# Design review: a nanobody against an Actinomycetes oxidoreductase

The target was an oxidoreductase from Actinomycetes.

Target sequence: MSVDPRRLRTCLGHFATGVTVVTCDAGGVPHGATVNAFTAVSLDPALVLVSLHRDSKAARHLGGRPFTVNVLHEAQHDLALHFAGRAPTPATPHWESSAPGLAPRLAGSLATLACSPWAEYDGGDHVLFLGRVEEFAHRADADPLVFHQGGFRALA

Starting nanobody, numbered sequentially along the chain: QVQLVESGGGLVQPGGSLRLSCAASGFTLSDYLSSWVRQAPGEGFEWVSSIGVDGYTEDGDSAKGRFTTSRDDAKNTLYLQMSNLQPEDTGVYYCATLDDSHGEIGFGSWGQGTQVTVSS

Backbone model:
């Protein structure tokens, strides 16, 4: 039984999400990718999950490495676009260090979740990357950036 | 060869109107979520609007009430109708297809951009 991927994407797009940038350090170079396939998993142990296509650069960089989930706020469209790739003119993100052995984070994020690698599971054409949250921070003075039906939105 | 080509930019006075076009070749535009984005000099990208496979549109805050996004499937072309333009709308306007089928939000194809300049 065949499912039309284009129609499925449209259907899935009705589920509004936040927007994150998942960051890691690969060989001393920080990397990031704009991701909305993120979920909380567990409070004890503290686990989160990101789902990435197994052939993506992000998936290659995350494999077995610490990663940080940076939840974006409503005024960070430029950061989301920067890490969405292939922009004609690049911007320079403001990187901040996490504790030693953890992945860097993006300054000004609504929330950050710095993770050690926990497990990877087969998700078909994707890999489910679970991370154990080692450090986290958040701010209360802004609303999240939202993704809905192919577009970025603020909370109404 | 997959290509997006924007046109219709130019110089306009404050309060004026422009219609931007984005012609797609090498693929069917209506198979993708498509967006208009813009970039003012020295700034990051700002999302303007998006149109989905089924034709549903979402507008960014700067576009609400002034800009209308549409798609002509027969011409394989995306449009942005802009009205009541102000100097802060000055920038390069790009059309882009969005690829969110992987859990990553990424632009699959970009045009070269078309310059919009609003000044008196």
């Amino acid at each position: 039984m065949s499912v039309d991927p284009r129609r499925l994407r449209t259907c899935l797009g009705h589920f509004a999400t936040g927007v994150t940038v998942v960051t890691c350090d690969a060989g001393g170079v920080p990397h990031g990718a704009t991701v909305n396939a993120f979920t909380a998993v567990s409070l004890d142990p503290a686990l989160v999950l990101v789902s990435l296509h197994r052939d993506s650069k992000a998936a290659r960089h995350l494999g077995g490495r610490p990663f940080t989930v940076n939840v974006l706020h409503e005024a960070q469209h430029d950061l989301a676009l920067h890490f969405a790739g292939r922009a004609p003119t690049p911007a320079t993100p403001h990187w901040e260090s996490s504790a030693p052995g953890l992945a860097p984070r993006l300054a000004g994020s609504l929330a950050t979740l710095a993770c050690s690698p926990w497990a990877e599971y087969d998700g078909g054409d994707h890999v489910l990357f679970l991370g154990r949250v080692e450090e986290f921070a958040h701010r209360a003075d802004a609303d999240p950036l939202v993704f809905h039906q192919g577009g970025f939105r603020a909370l109404a | 060869q997959v290509q997006l080509v924007e046109s219709g930019g130019g110089l306009v006075q404050p309060g004026g109107s422009l219609r931007l076009s984005c012609a797609a070749s090498g693929f069917t535009l209506s198979d993708y979520l498509s967006s208009w984005v813009r970039q003012a000099p020295g700034e990051g990208f700002e999302w303007v609007s998006s149109i989905g496979v089924d034709g549903y549109t979402e507008d960014g805050d700067s576009a609400k009430g002034r800009f209308t996004t549409s798609r002509d499937d027969a011409k394989n072309t995306l449009y942005l109708q802009m009205s009541n333009l102000q100097p802060e709308d000055t920038g390069v306007y790009y059309c882009a297809t969005l690829d969110d089928s992987h859990g990553e939000i990424g632009f699959g194809s970009w045009g070269q951009g078309t310059q919009v300049t609003v000044s008196s």

All structures and binding changes described here were predicted by computation, and none was observed experimentally.

## CDR2 beside target H77

The first mutant changed S to D at position 50 of the starting design and was predicted to be the stronger binder. Binder S50 had hydrogen-bonded to the backbone of target G150, whereas D50 bonded to target H77, a plausible partner for a carboxylate. The pose also shifted: binder L33 met target G151, binder Y56 met target R153, and binder W47 left target F152 and R153 for L81. The benefit may have come from this wider rearrangement. The mutant became the running best.

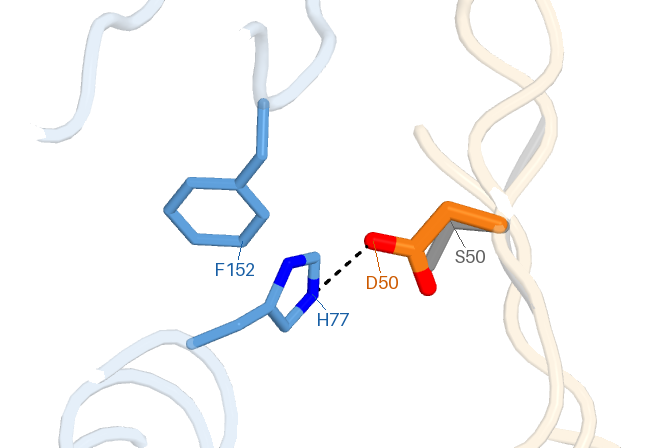
S to D at position 50 near target H77 and F152, with the old binder laid onto the new pose (old side chain gray, new orange, target residues blue). Each close-up shows one of several predicted models, with close polar atoms joined by dashes; the text follows the consensus of the predictions, so the two can differ.

## CDR3 and the neighboring CDR2 contacts

Next came H to R at position 102 with E to N at position 104: probably a worse binder, by prediction. Binder R102 stayed against target H53 and gained a backbone hydrogen bond there, but lost the histidine's contacts with target H126. The shorter N104 only grazed target L52 and S56, which the glutamate had engaged. Either loss could have mattered, and both mutations were dropped.

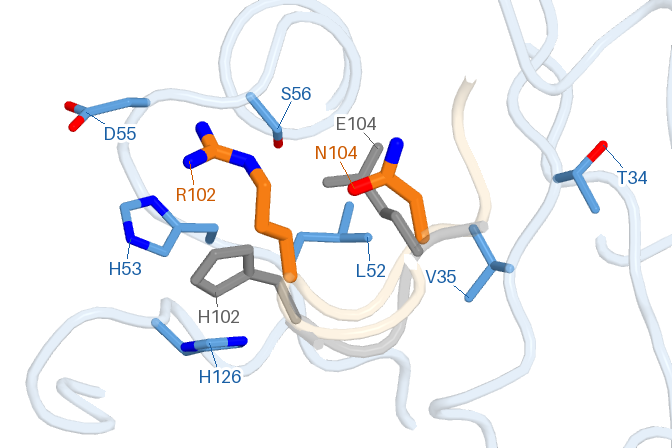
H to R at position 102 and E to N at position 104, with target T34, L52, H53, S56 and H126.

With G to T at position 106, the modelled interaction was strengthened. Both glycine and threonine only brushed target A84, so the contacts did not explain the gain. A branched residue may have steadied the loop. The mutation was carried forward.

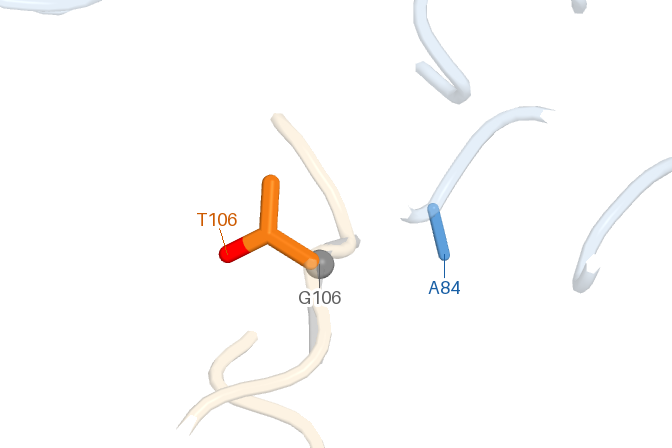
G to T at position 106, beside target A84.

A mutant combining E to L at position 58 and D to N at position 100 was built from the running best and predicted to bind more strongly. Binder E58 had scarcely reached the target, while L58 lay against target F152 and R153. Binder N100 kept the contact with target F147 and added a hydrogen bond to target N36, which binder I105 stopped touching. Better nonpolar packing and the amide's new bond were both plausible causes. Both mutations were kept.

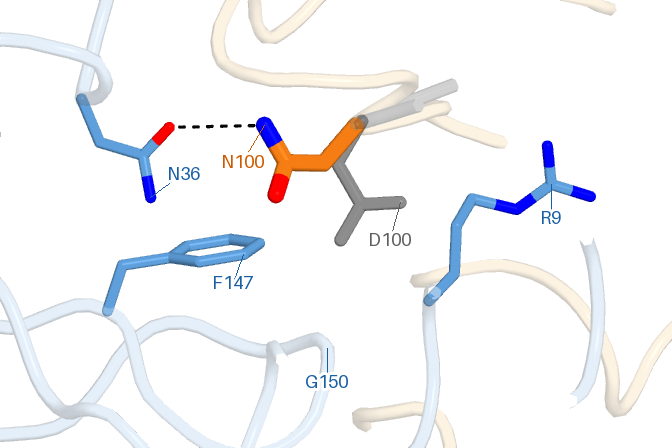
D to N at position 100, with target R9, N36, F147 and G150.

Y to G at position 56 with F to Y at position 107 was computed to be a likely worse binder. Glycine removed the binder ring that had rested on target R153. Binder Y107 retained the backbone bond to target A84 but exchanged target L81 for A87, and binder L33 lost target G151. The two mutations' effects could not be separated, and neither was retained.

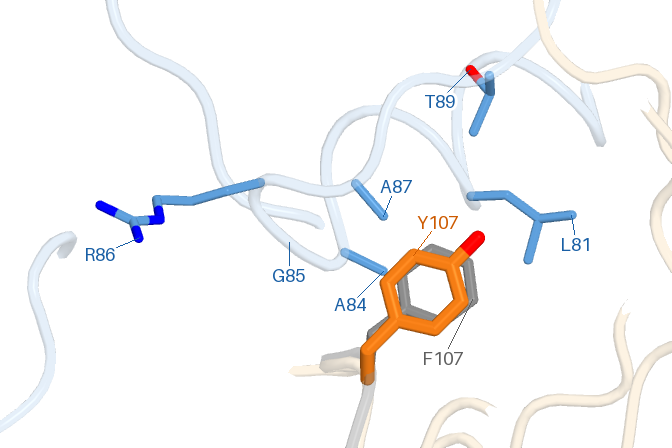
F to Y at position 107, with target L81, A84, G85 and A87.

With D to E at position 54 and E to F at position 104, the predicted interaction was weakened. Binder E54 preserved the contact with target Q149 and the salt bridge to target R153. Binder E104 had leaned on target A33, and F104 additionally reached V35, L52, H53, S56 and A58. However, binder G103 lost its backbone bond to target A37, suggesting that the bulky ring displaced the loop. The running best stood.

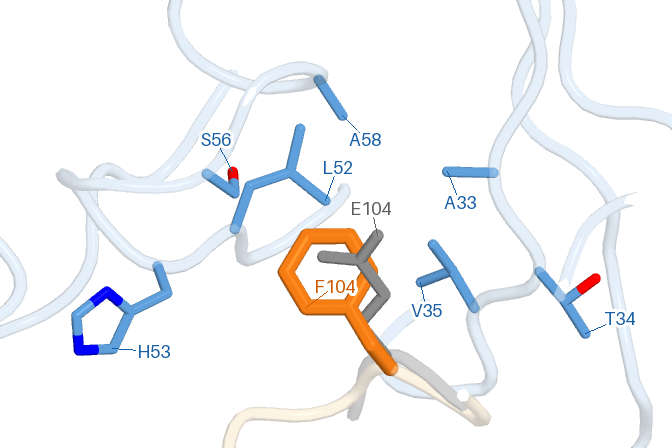
E to F at position 104, among target A33, V35, L52, H53, S56 and A58.

Changing D to G at position 54 gave a mutant predicted to bind neither more strongly nor more weakly. The salt bridge to target R153 disappeared, as did a backbone hydrogen bond between binder W47 and target D78. A new backbone bond from G54 to target Q149 may have compensated. The running best kept D54.

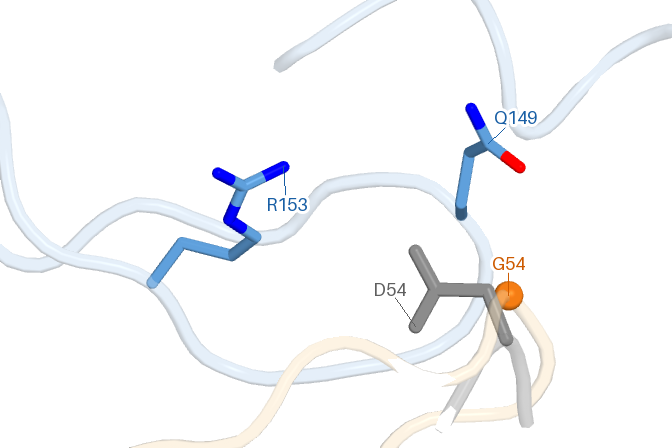
D to G at position 54, with target Q149 and R153.

## CDR3 from target R9 and N36 to A84

G to N at position 103 followed: probably a neutral change in computed binding. The asparagine touched target A37 and H126 and hydrogen-bonded to target S51 and H126. The backbone bond to target N36 survived, but the one to A37 was lost, along with the packing of binder H102 against target H126. Gains and losses apparently cancelled, and the mutation was set aside.

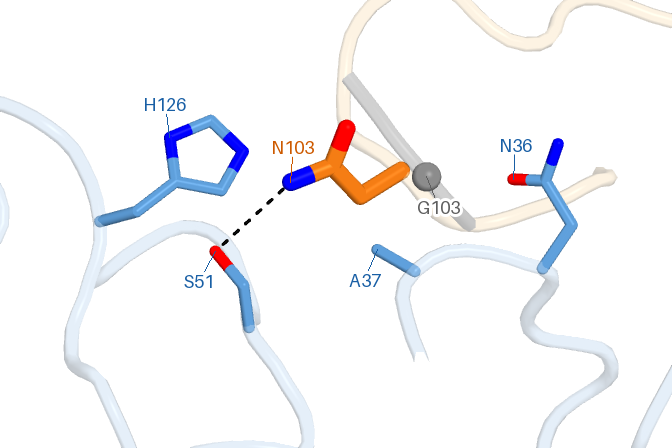
G to N at position 103, with target N36, A37, S51 and H126.

With F to A at position 107, the predicted interaction was preserved. Alanine gave up the ring's contacts with target L81 and A84 and touched G85, while keeping the backbone bond to A84. Binder L33 and W47 lost their links to target G151 and D78, respectively. The ring seemed dispensable, although the running best retained it.

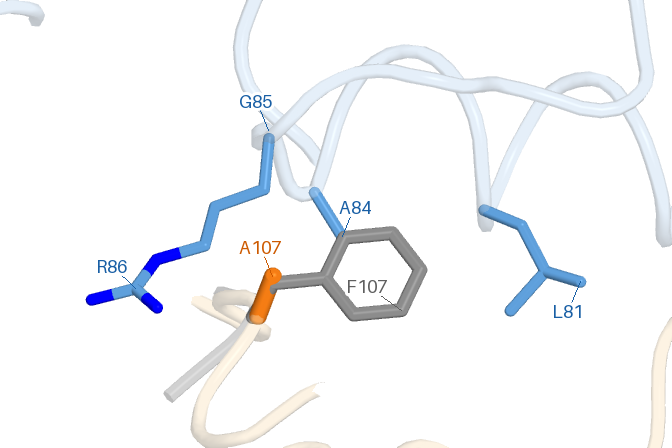
F to A at position 107, with target L81, A84, G85 and R86.

The mutant carrying S to K at position 101 and G to W at position 103 was modelled as the stronger binder. Binder K101 lay against target R9, which serine had only skimmed. Binder W103 spread across target R9, L12, A37 and H126, keeping the backbone bond to N36 but losing that to A37. The indole plausibly covered a partly nonpolar surface that glycine had left open, though its contribution was not isolated. Both mutations entered the running best.

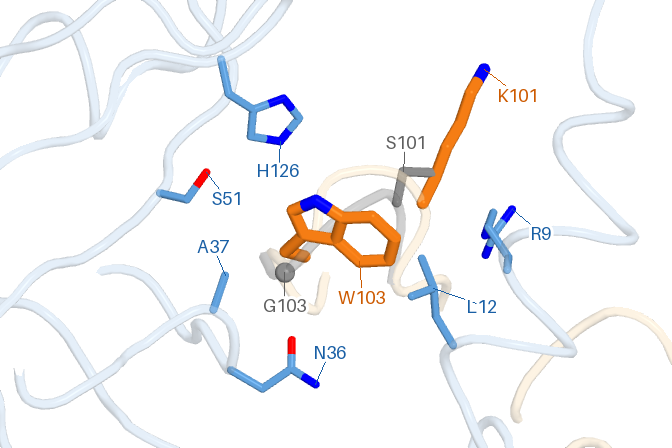
S to K at position 101 and G to W at position 103, with target R9, L12, N36, A37 and H126.

Then came N to M at position 100: probably a worse binder, according to the prediction. Methionine still touched target F147 but lacked the amide's hydrogen bond to target N36. Binder D99 also lost its salt bridge to target R9, while binder E104 gained contact with target V35. The polar losses were the likely cost, and N100 stayed.

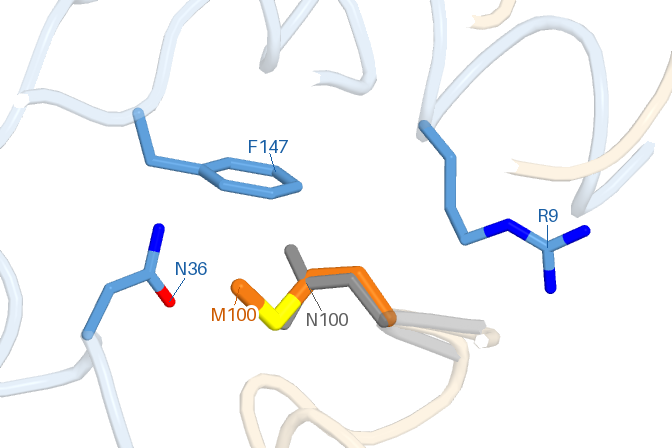
N to M at position 100, with target R9, N36 and F147.

With I to L at position 105 and F to Y at position 107, modelled binding was maintained, as were the respective backbone bonds to target T34 and A84. Binder L105 traded target F147 for A84, and Y107 traded target L81 for G85 and A87, amid scattered contact changes elsewhere. Neither was adopted. The tolerance of Y107 here hinted that removing binder Y56 had caused the earlier paired loss.

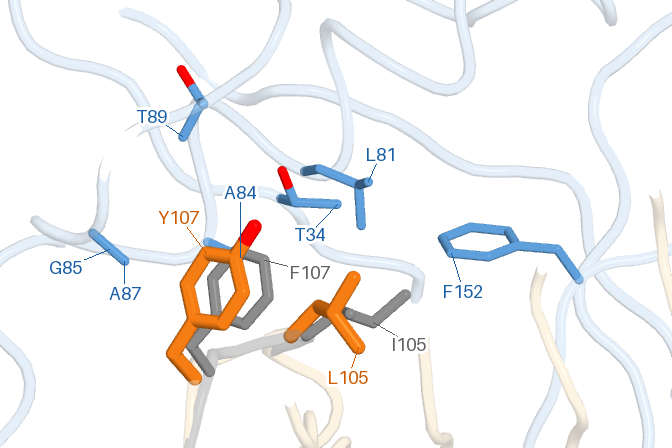
I to L at position 105 and F to Y at position 107, with target T34, L81, A84, A87 and F152.

A mutant with W to F at position 103 was predicted to bind about as well as the running best. The smaller ring lost target R9 but kept L12, A37, H126 and the backbone bond to N36, suggesting that a phenyl ring covered the useful surface. W103 remained in place.

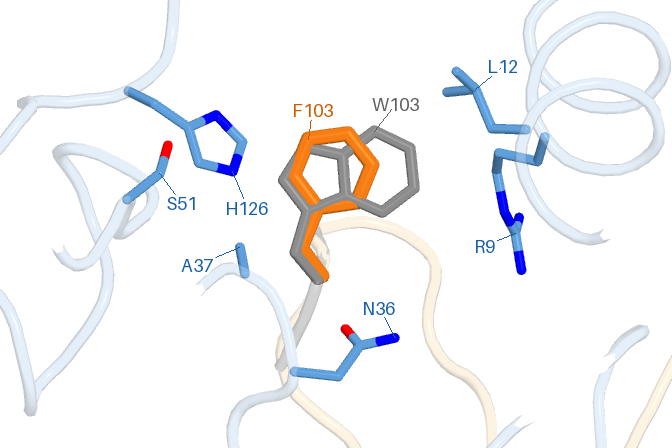
W to F at position 103, with target R9, L12, N36, A37 and H126.

N to E at position 100 with F to I at position 107 was computed as probably a worse binder. Binder E100 still hydrogen-bonded to target N36 and touched F147. Binder I107 kept the backbone bond to target A84 while exchanging L81 for G85. Since alanine had been tolerated at 107, the glutamate's charge or length was a reasonable suspect, though isoleucine's branching could also have hurt. Both were discarded.

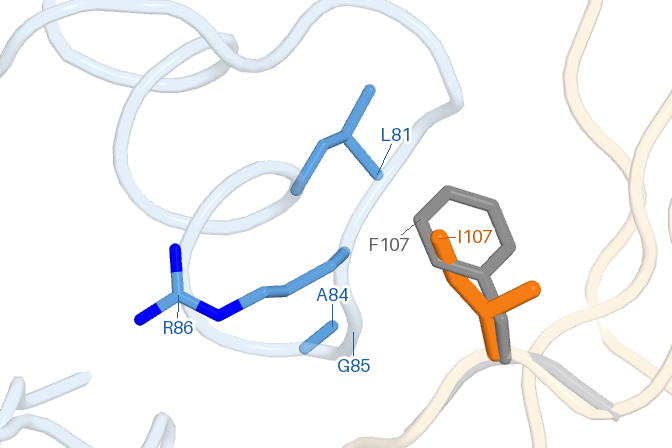
F to I at position 107, with target L81, A84, G85 and R86.

## The surfaces around target G150 and L12

With L to F at position 33 and G to K at position 108, the predicted interaction was essentially unchanged. Binder F33 added target F147 and G150 to the leucine's contacts with G151 and F152, for no evident benefit. Neither residue at binder position 108 made lasting contact with the target. The mutations were not carried forward.

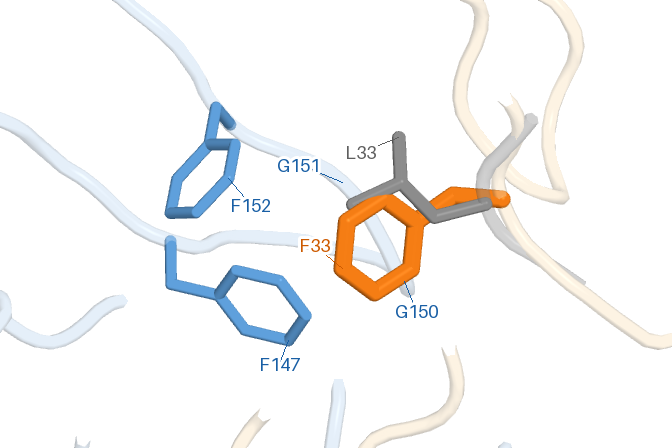
L to F at position 33, with target F147, G150, G151 and F152.

The mutant combining V to I at position 53 and W to Y at position 103 was predicted to be the weaker binder. Binder I53 reproduced the valine's backbone bond and contact with target G150. Binder Y103 kept target N36, A37 and H126 but lost R9 and L12. Because phenylalanine had lost R9 harmlessly, the missing L12 contact or an ill-suited hydroxyl seemed likelier causes, although I53 could not be excluded. The running best was unchanged.

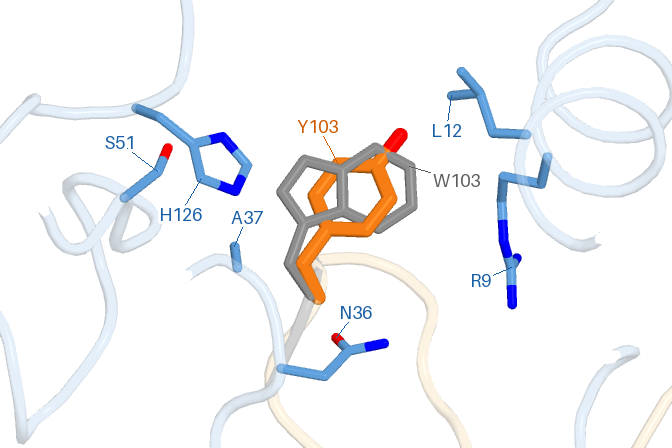
W to Y at position 103, with target R9, L12, N36, A37 and H126.

## The whole interface

The overall best design carried D50, L58, N100, K101, W103 and T106. It was predicted to be a far better binder than the start, with a confidently modelled interface.

Final sequence: QVQLVESGGGLVQPGGSLRLSCAASGFTLSDYLSSWVRQAPGEGFEWVSDIGVDGYTLDGDSAKGRFTTSRDDAKNTLYLQMSNLQPEDTGVYYCATLDNKHWEITFGSWGQGTQVTVSS

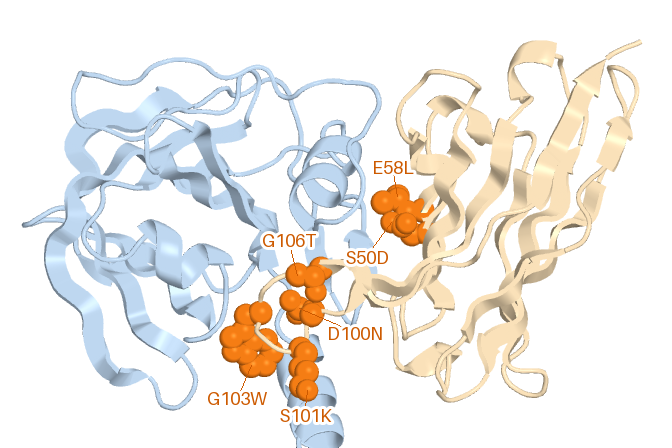
The final complex, with the target pale blue, the binder pale orange and side chains that differ from the start as orange spheres.

The predictions favored a CDR3 anchored by backbone bonds from binder positions 103, 105 and 107 to target N36, T34 and A84. On that frame, they preferred tryptophan or phenylalanine at 103, reaching target L12, a neutral amide at 100 for target N36, and threonine over glycine at 106. Position 105 accepted isoleucine or leucine, and 107 did not need a ring. In CDR2, they favored aspartate at 50 facing target H77. Binder L58 and Y56 near target R153, and K101 near target R9, had support only from paired mutations.

The predictions argued against methionine at binder position 100. Less certainly, because each came with another mutation, they disfavored glycine at 56, glutamate at 100, arginine at 102, tyrosine at 103, and asparagine or phenylalanine at 104. Extra contacts alone, as with the larger side chains at 33 and 104, did not ensure stronger predicted binding.